The starting design was a 69-residue minibinder whose two helices lay against a largely helical face of a bacterial anti-anti-sigma factor. All structures and binding effects described here were computed, not measured.

Target: MADTFQVTVRKEPNYAVLYTDGYINNTGGEKIAQECYKMLDEGIKNFILNLAKSPIVNSVGIAVLIELIERVREDGEKVIFCNCTPVISKTFKIMGLTQYAELYNDEKEAVAHIHS

Starting design: DDDDDDDEIADLIRILPILMDFFNFFFGRLAERGGVSERLIRIFEHTVYNASSLFKELFDAIERRRRRR

On the binder's first helix, R14 rested against target V87, I15 against K90, L19 against M95, F22 against I66 and M95, and F25 against A63. Binder S37, in the connecting loop, hydrogen-bonded to target E70. On the second helix, R39 lay against target E70 and Y100, close to the like-charged R73, and I43 met target I66, M95, L97 and Y100. Binder H46 and T47 also touched target M95, while N50 hydrogen-bonded to the backbone of target I94 and L54 covered its side chain.

## Variant 1

D11L with L19I was predicted to impair binding severely. Binder D11 had only grazed target V87, whereas L19 had packed against M95. Isoleucine branches nearer the backbone and may have fitted there less well, but the variant could not be placed reliably on the target.

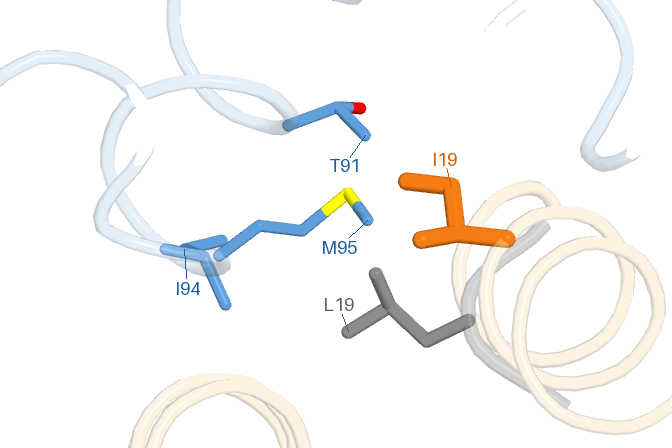
L19I near target T91, I94 and M95, with the variant overlaid on the earlier pose (old side chain gray, new one orange, target residues blue). Each close-up shows one of several predicted models, with close polar atoms joined by dashes; some don't hold up in repeat predictions, and the text doesn't count them.

## Variant 2

The combination of I15H, I18H and H46Y came out far behind in the prediction, and its pose was uncertain. Binder I15 had rested on target K90, I18 had brushed V57, I62 and their surroundings, and H46 had met M95 and G96. Polar histidines plausibly suited the first helix's nonpolar contacts poorly.

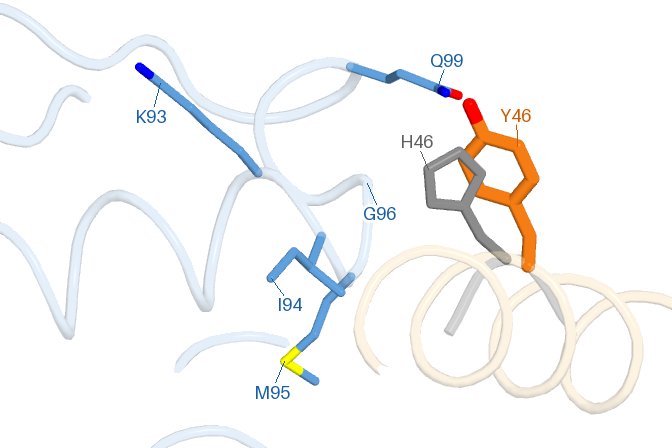
H46Y, overlaid on the earlier pose, beside target I94, M95, G96 and Q99.

## Variant 3

I15H and F22W were predicted to destabilize the complex greatly. Histidine replaced the aliphatic contact with target K90, and tryptophan enlarged a ring that had sat against target I66 and M95. Either could have disturbed the fit, and no dependable pose emerged to distinguish them.

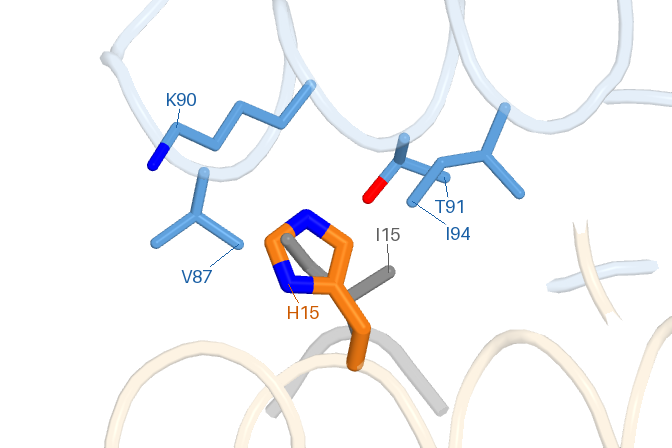
I15H among target V87, K90, T91 and I94.

## Variant 4

With H46W and L54R, the binder was predicted to bind more weakly. Its placement was uncertain, but the indole may have been too bulky beside target M95 and G96, and arginine brought a charge where leucine had covered target I94.

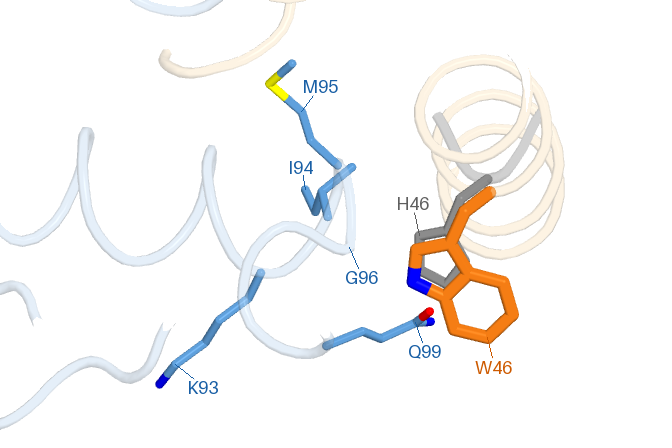
H46W beside target I94, M95, G96 and Q99.

## Variant 5

I15F plus L40M fell far behind in the prediction, leaving no trustworthy pose. Binder L40 had made only marginal contact with target I66 and E70. At position 15, a ring replaced the isoleucine against target K90, as in the histidine variants, suggesting limited room there.

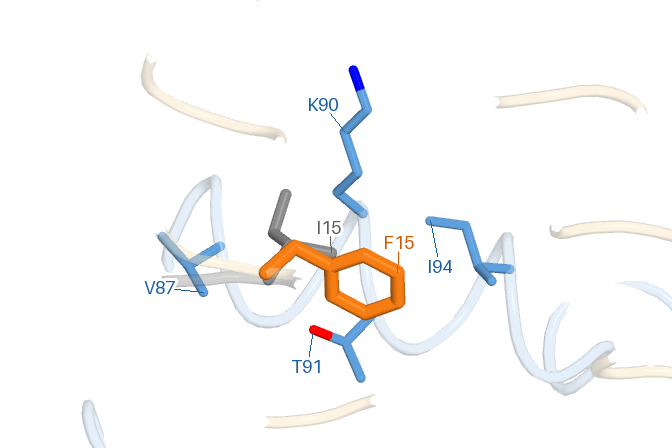
I15F among target V87, K90, T91 and I94.

## Variant 6

V48K with L54Y was predicted to improve binding. Position 48 made no sustained target contact before or after, while Y54 kept the contact with target I94, perhaps covering it more broadly. Elsewhere, binder D11 reached target V87, L12 reached K90 and L19 shifted from M95 to I94, while R39 left target Y100. Neither mutation was tested alone, and both entered the working design.

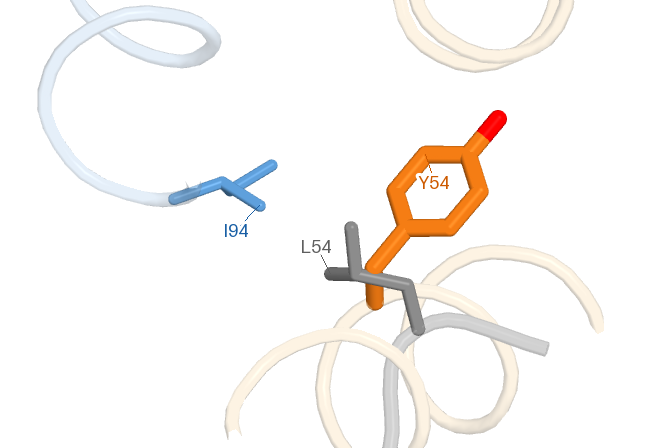
L54Y next to target I94.

## Variant 7

I15V and L40V were predicted to stabilize the complex, and both were carried forward. V15 packed against target V87 as well as K90, so the smaller side chain may have let the helix settle closer. Position 40 had no steady contact as either residue. Binder I18 gained target N58 and R42 formed a salt bridge with target E70, although L12 lost K90.

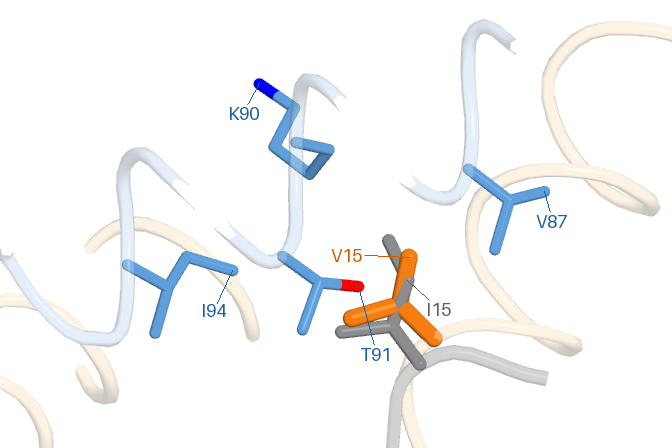
I15V among target V87, K90, T91 and I94.

## Variant 8

The variant carrying R14F and D21H was predicted to bind much more weakly. F14 still lay against target V87, and H21 retained the hydrogen bond to target S59 while adding contact with N58. These contacts did not explain the loss.

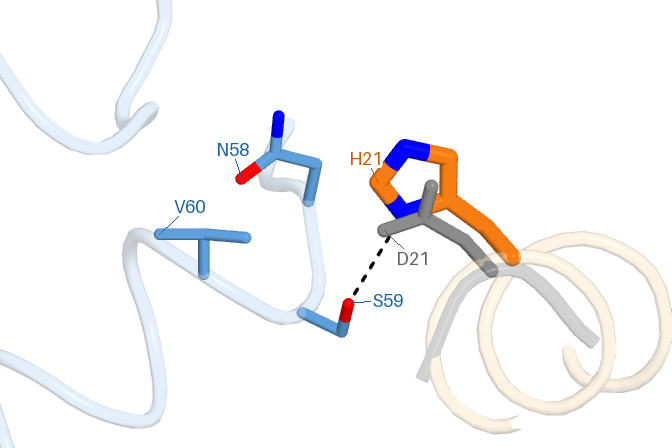
D21H beside target N58, S59 and V60.

## Variant 9

Together, V15T, S37P and N50D were predicted to impair binding heavily, and the pose became unreliable. Threonine put a hydroxyl where valine had met target V87 and K90, and proline constrained a loop position then lacking steady contact. Binder N50 had hydrogen-bonded to the backbone of target K93 and I94. Aspartate lacks the amide NH₂ and could not have donated such bonds, a plausible contributor.

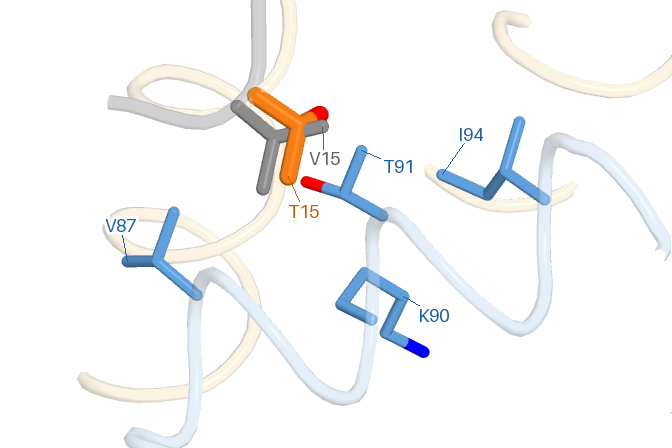
V15T among target V87, K90, T91 and I94.

## Variant 10

F25Y, N50E and E57T came out far behind in the prediction. Binder F25 had touched target V60, N50 had bonded to the target backbone, and E57 had formed a salt bridge with target K90. Losing both a hydrogen-bond donor and a charge pair may have been costly, though no reliable pose was available to check this.

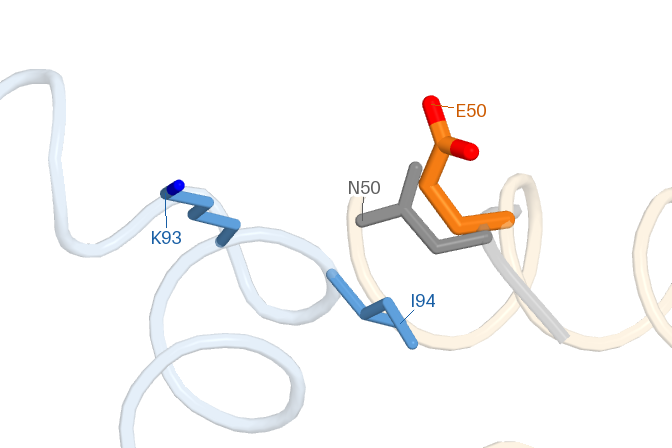
N50E near target K93 and I94.

## Variant 11

R42E, H46Q and R66A were predicted to destabilize the complex. E42 traded the salt bridge with target E70 for a hydrogen bond to Y100, perhaps a poor exchange that also brought a negative charge near E70. Q46 kept contact with target G96, added M95 and hydrogen-bonded to Q99. Binder position 66 stayed off the interface, while I18 lost target N58 and S59.

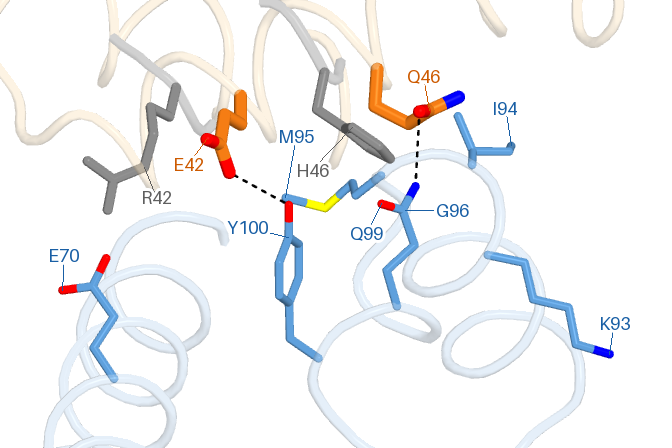
H46Q and R42E with target E70, M95, G96, Q99 and Y100.

## Variant 12

A large loss of binding was predicted for N50D with Y54L, which had no well-defined pose. Both positions had contacted target I94. Leucine had been compatible with the starting pose, so suspicion fell more on aspartate, which again removed the donor to the target backbone, although its effect was not isolated.

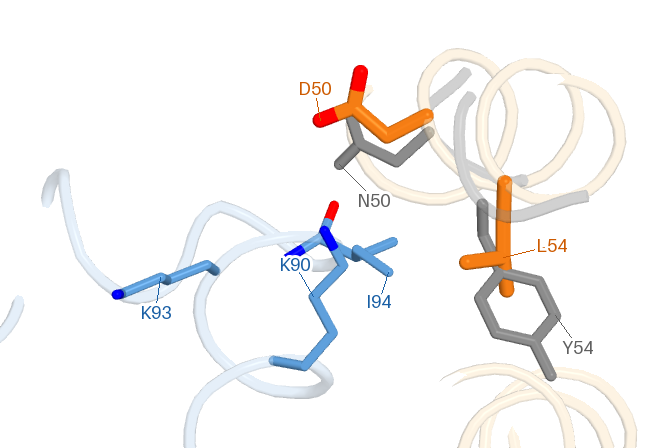
N50D and Y54L near target K90, K93 and I94.

## Variant 13

Pairing R42E with Y54F gave a binder predicted to bind more weakly. F54 preserved the packing on target I94, while E42 again exchanged the salt bridge to target E70 for a hydrogen bond to Y100. Binder I18 lost target N58. The recurrence pointed toward R42E, without excluding a role for the tyrosine hydroxyl.

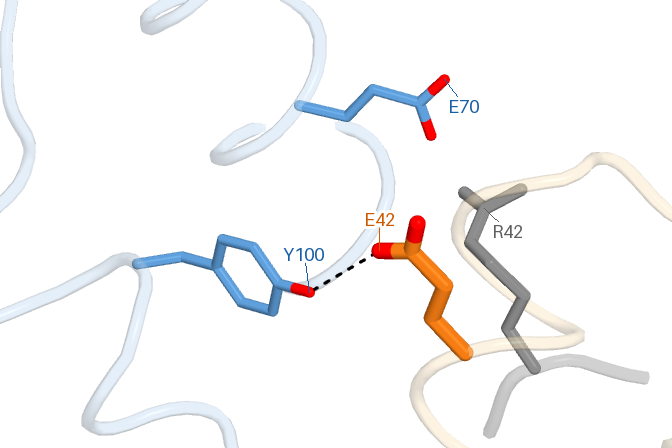
R42E near target E70 and Y100.

## Variant 14

I18F and R42L were predicted to destabilize the complex substantially. F18 kept target T91 but moved from N58 and S59 to V57 and V87. L42 gave up the salt bridge with target E70 and scarcely reached Y100. Binder F22 and N50 also lost hydrogen bonds to target S59 and K93, respectively, suggesting that the larger ring may have nudged the binder out of position.

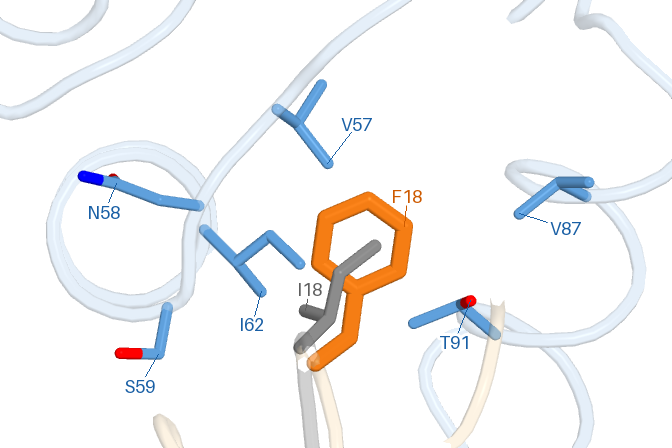
I18F among target V57, N58, S59, V87 and T91.

## Variant 15

The prediction put I18L, F22A and I43N far behind, with no credible pose. Binder I18 had lain against target N58, S59 and T91, and F22 and I43 had both packed on target M95. Shrinking the phenylalanine to alanine and making position 43 polar probably stripped much of the hydrophobic center from the interface.

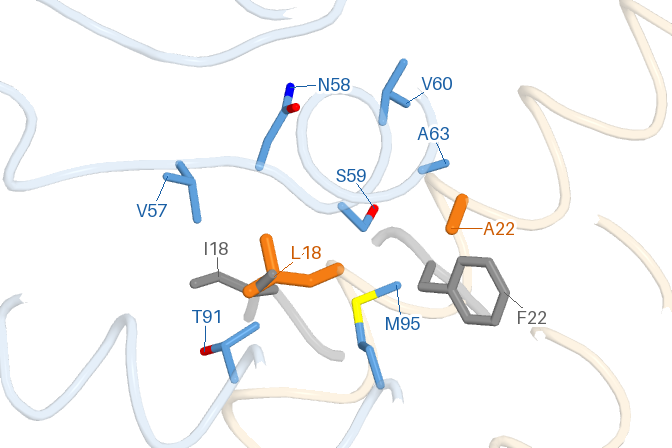
I18L and F22A near target N58, S59, T91 and M95.

## Variant 16

With F23I, F25V and R39F, the binder was predicted to bind more tightly, and all three joined the working design. Position 23 remained away from the target, and V25 gave up target V60 and only brushed S59. F39 lost arginine's salt bridge to target E70 but packed against I66, I69, E70 and Y100. An aromatic ring plausibly suited this largely nonpolar patch, though it was not tested alone. Binder L12, V15 and L19 gained target K90, T91 and M95, respectively, while I18 lost its packing.

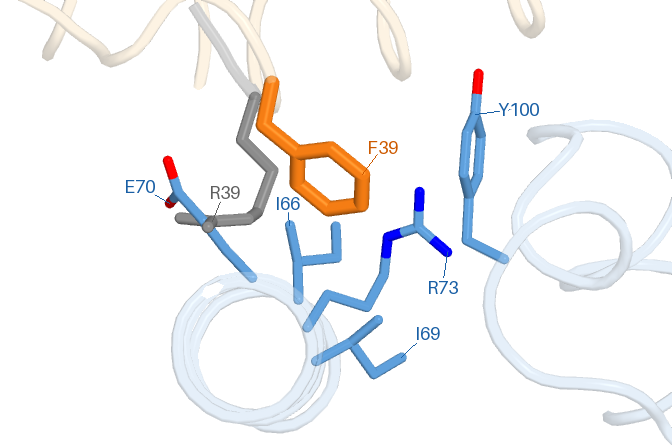
R39F among target I66, I69, E70, R73 and Y100, with the old binder overlaid on the new pose.

## Variant 17

E8R combined with H46Q was predicted to impair binding. Position 8 made no lasting target contact in either form. Q46 stayed against target M95 and G96 but lost histidine's packing and hydrogen bond with Y100. That loss, or a longer-range effect of the charge reversal, could have contributed.

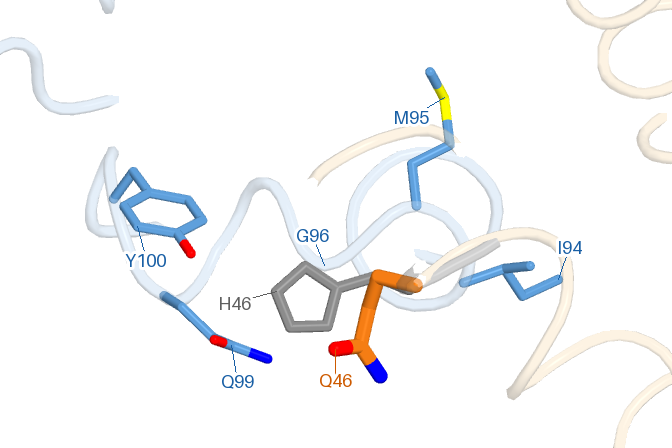
H46Q beside target M95, G96, Q99 and Y100.

## Variant 18

D21F, F39L and I43L were predicted to weaken binding sharply, and the pose could not be established. Binder D21 had only skimmed target S59, but F39 and I43 had shared target I66 and Y100. Leucine kept both positions hydrophobic, so shape may have mattered here, although D21F could also have been responsible.

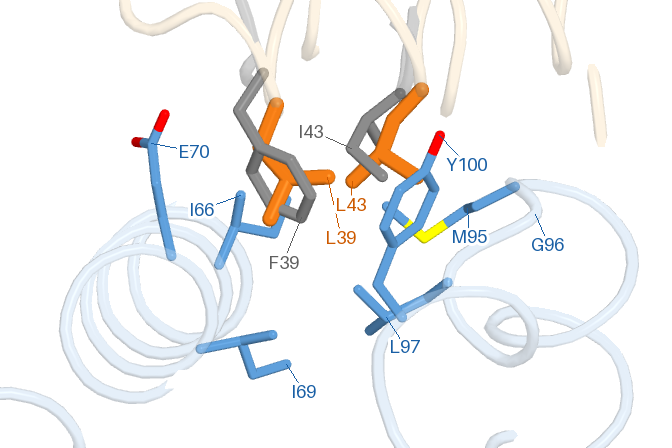
F39L and I43L among target I66, I69, M95, L97 and Y100.

## Variant 19

D11N, D21N and H46Q left predicted binding essentially unchanged and were not adopted. N11 still met target V87, and N21 still grazed S59. Q46 again lost target Y100 but here hydrogen-bonded to Q99. That bond or the removal of two negative charges may have compensated, or H46Q may have cost little to begin with.

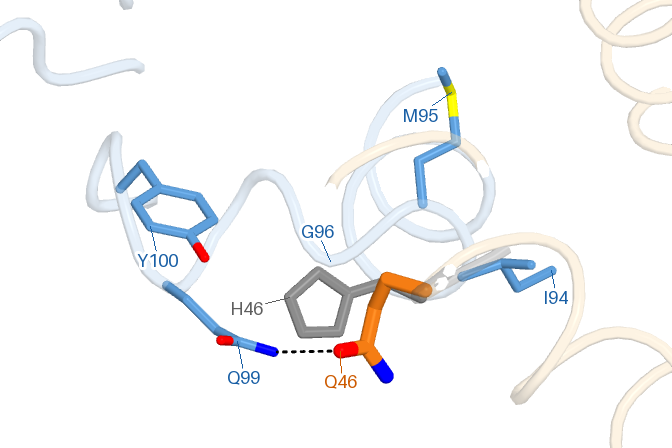
H46Q beside target M95, G96, Q99 and Y100.

## The final design

Variant 16 was the best design overall, carrying I15V, F23I, F25V, R39F, L40V, V48K and L54Y. It came out far ahead of the start in the prediction, with a confidently modelled interface.

Final design: DDDDDDDEIADLIRVLPILMDFINVFFGRLAERGGVSEFVIRIFEHTKYNASSYFKELFDAIERRRRRR

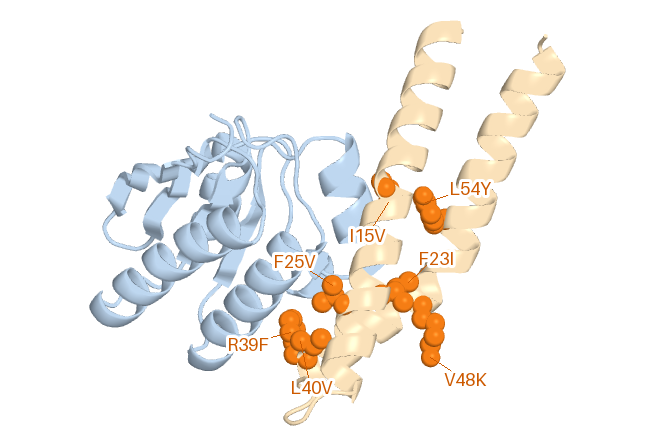
The final complex, with the target pale blue, the binder pale orange and side chains that differ from the start as orange spheres.

Because mutations always came in groups, preferences at single positions remained inferences. The predictions favored a hydrophobic center, with binder L19, F22 and I43 around target M95, and an aromatic F39 against target I66, I69 and Y100. They also favored a small aliphatic residue at binder position 15, facing target V87, K90 and T91, and a tyrosine at 54 over target I94.

Around this center, the predictions favored a hydrogen-bond donor such as asparagine at binder position 50 for the backbone of target I94. Histidine at 46 reached target Y100, with glutamine tolerated in one combination. Binder R29 and E57 formed salt bridges with target E67 and K90, and S37 hydrogen-bonded to target E70. Arginine at 42 appeared worth keeping, although its salt bridge was absent from the final interface.

The predictions disfavored variants with rings at binder positions 15 or 18, larger aromatics at 46, acidic residues at 50, or replacements for F22 and I43, even hydrophobic ones.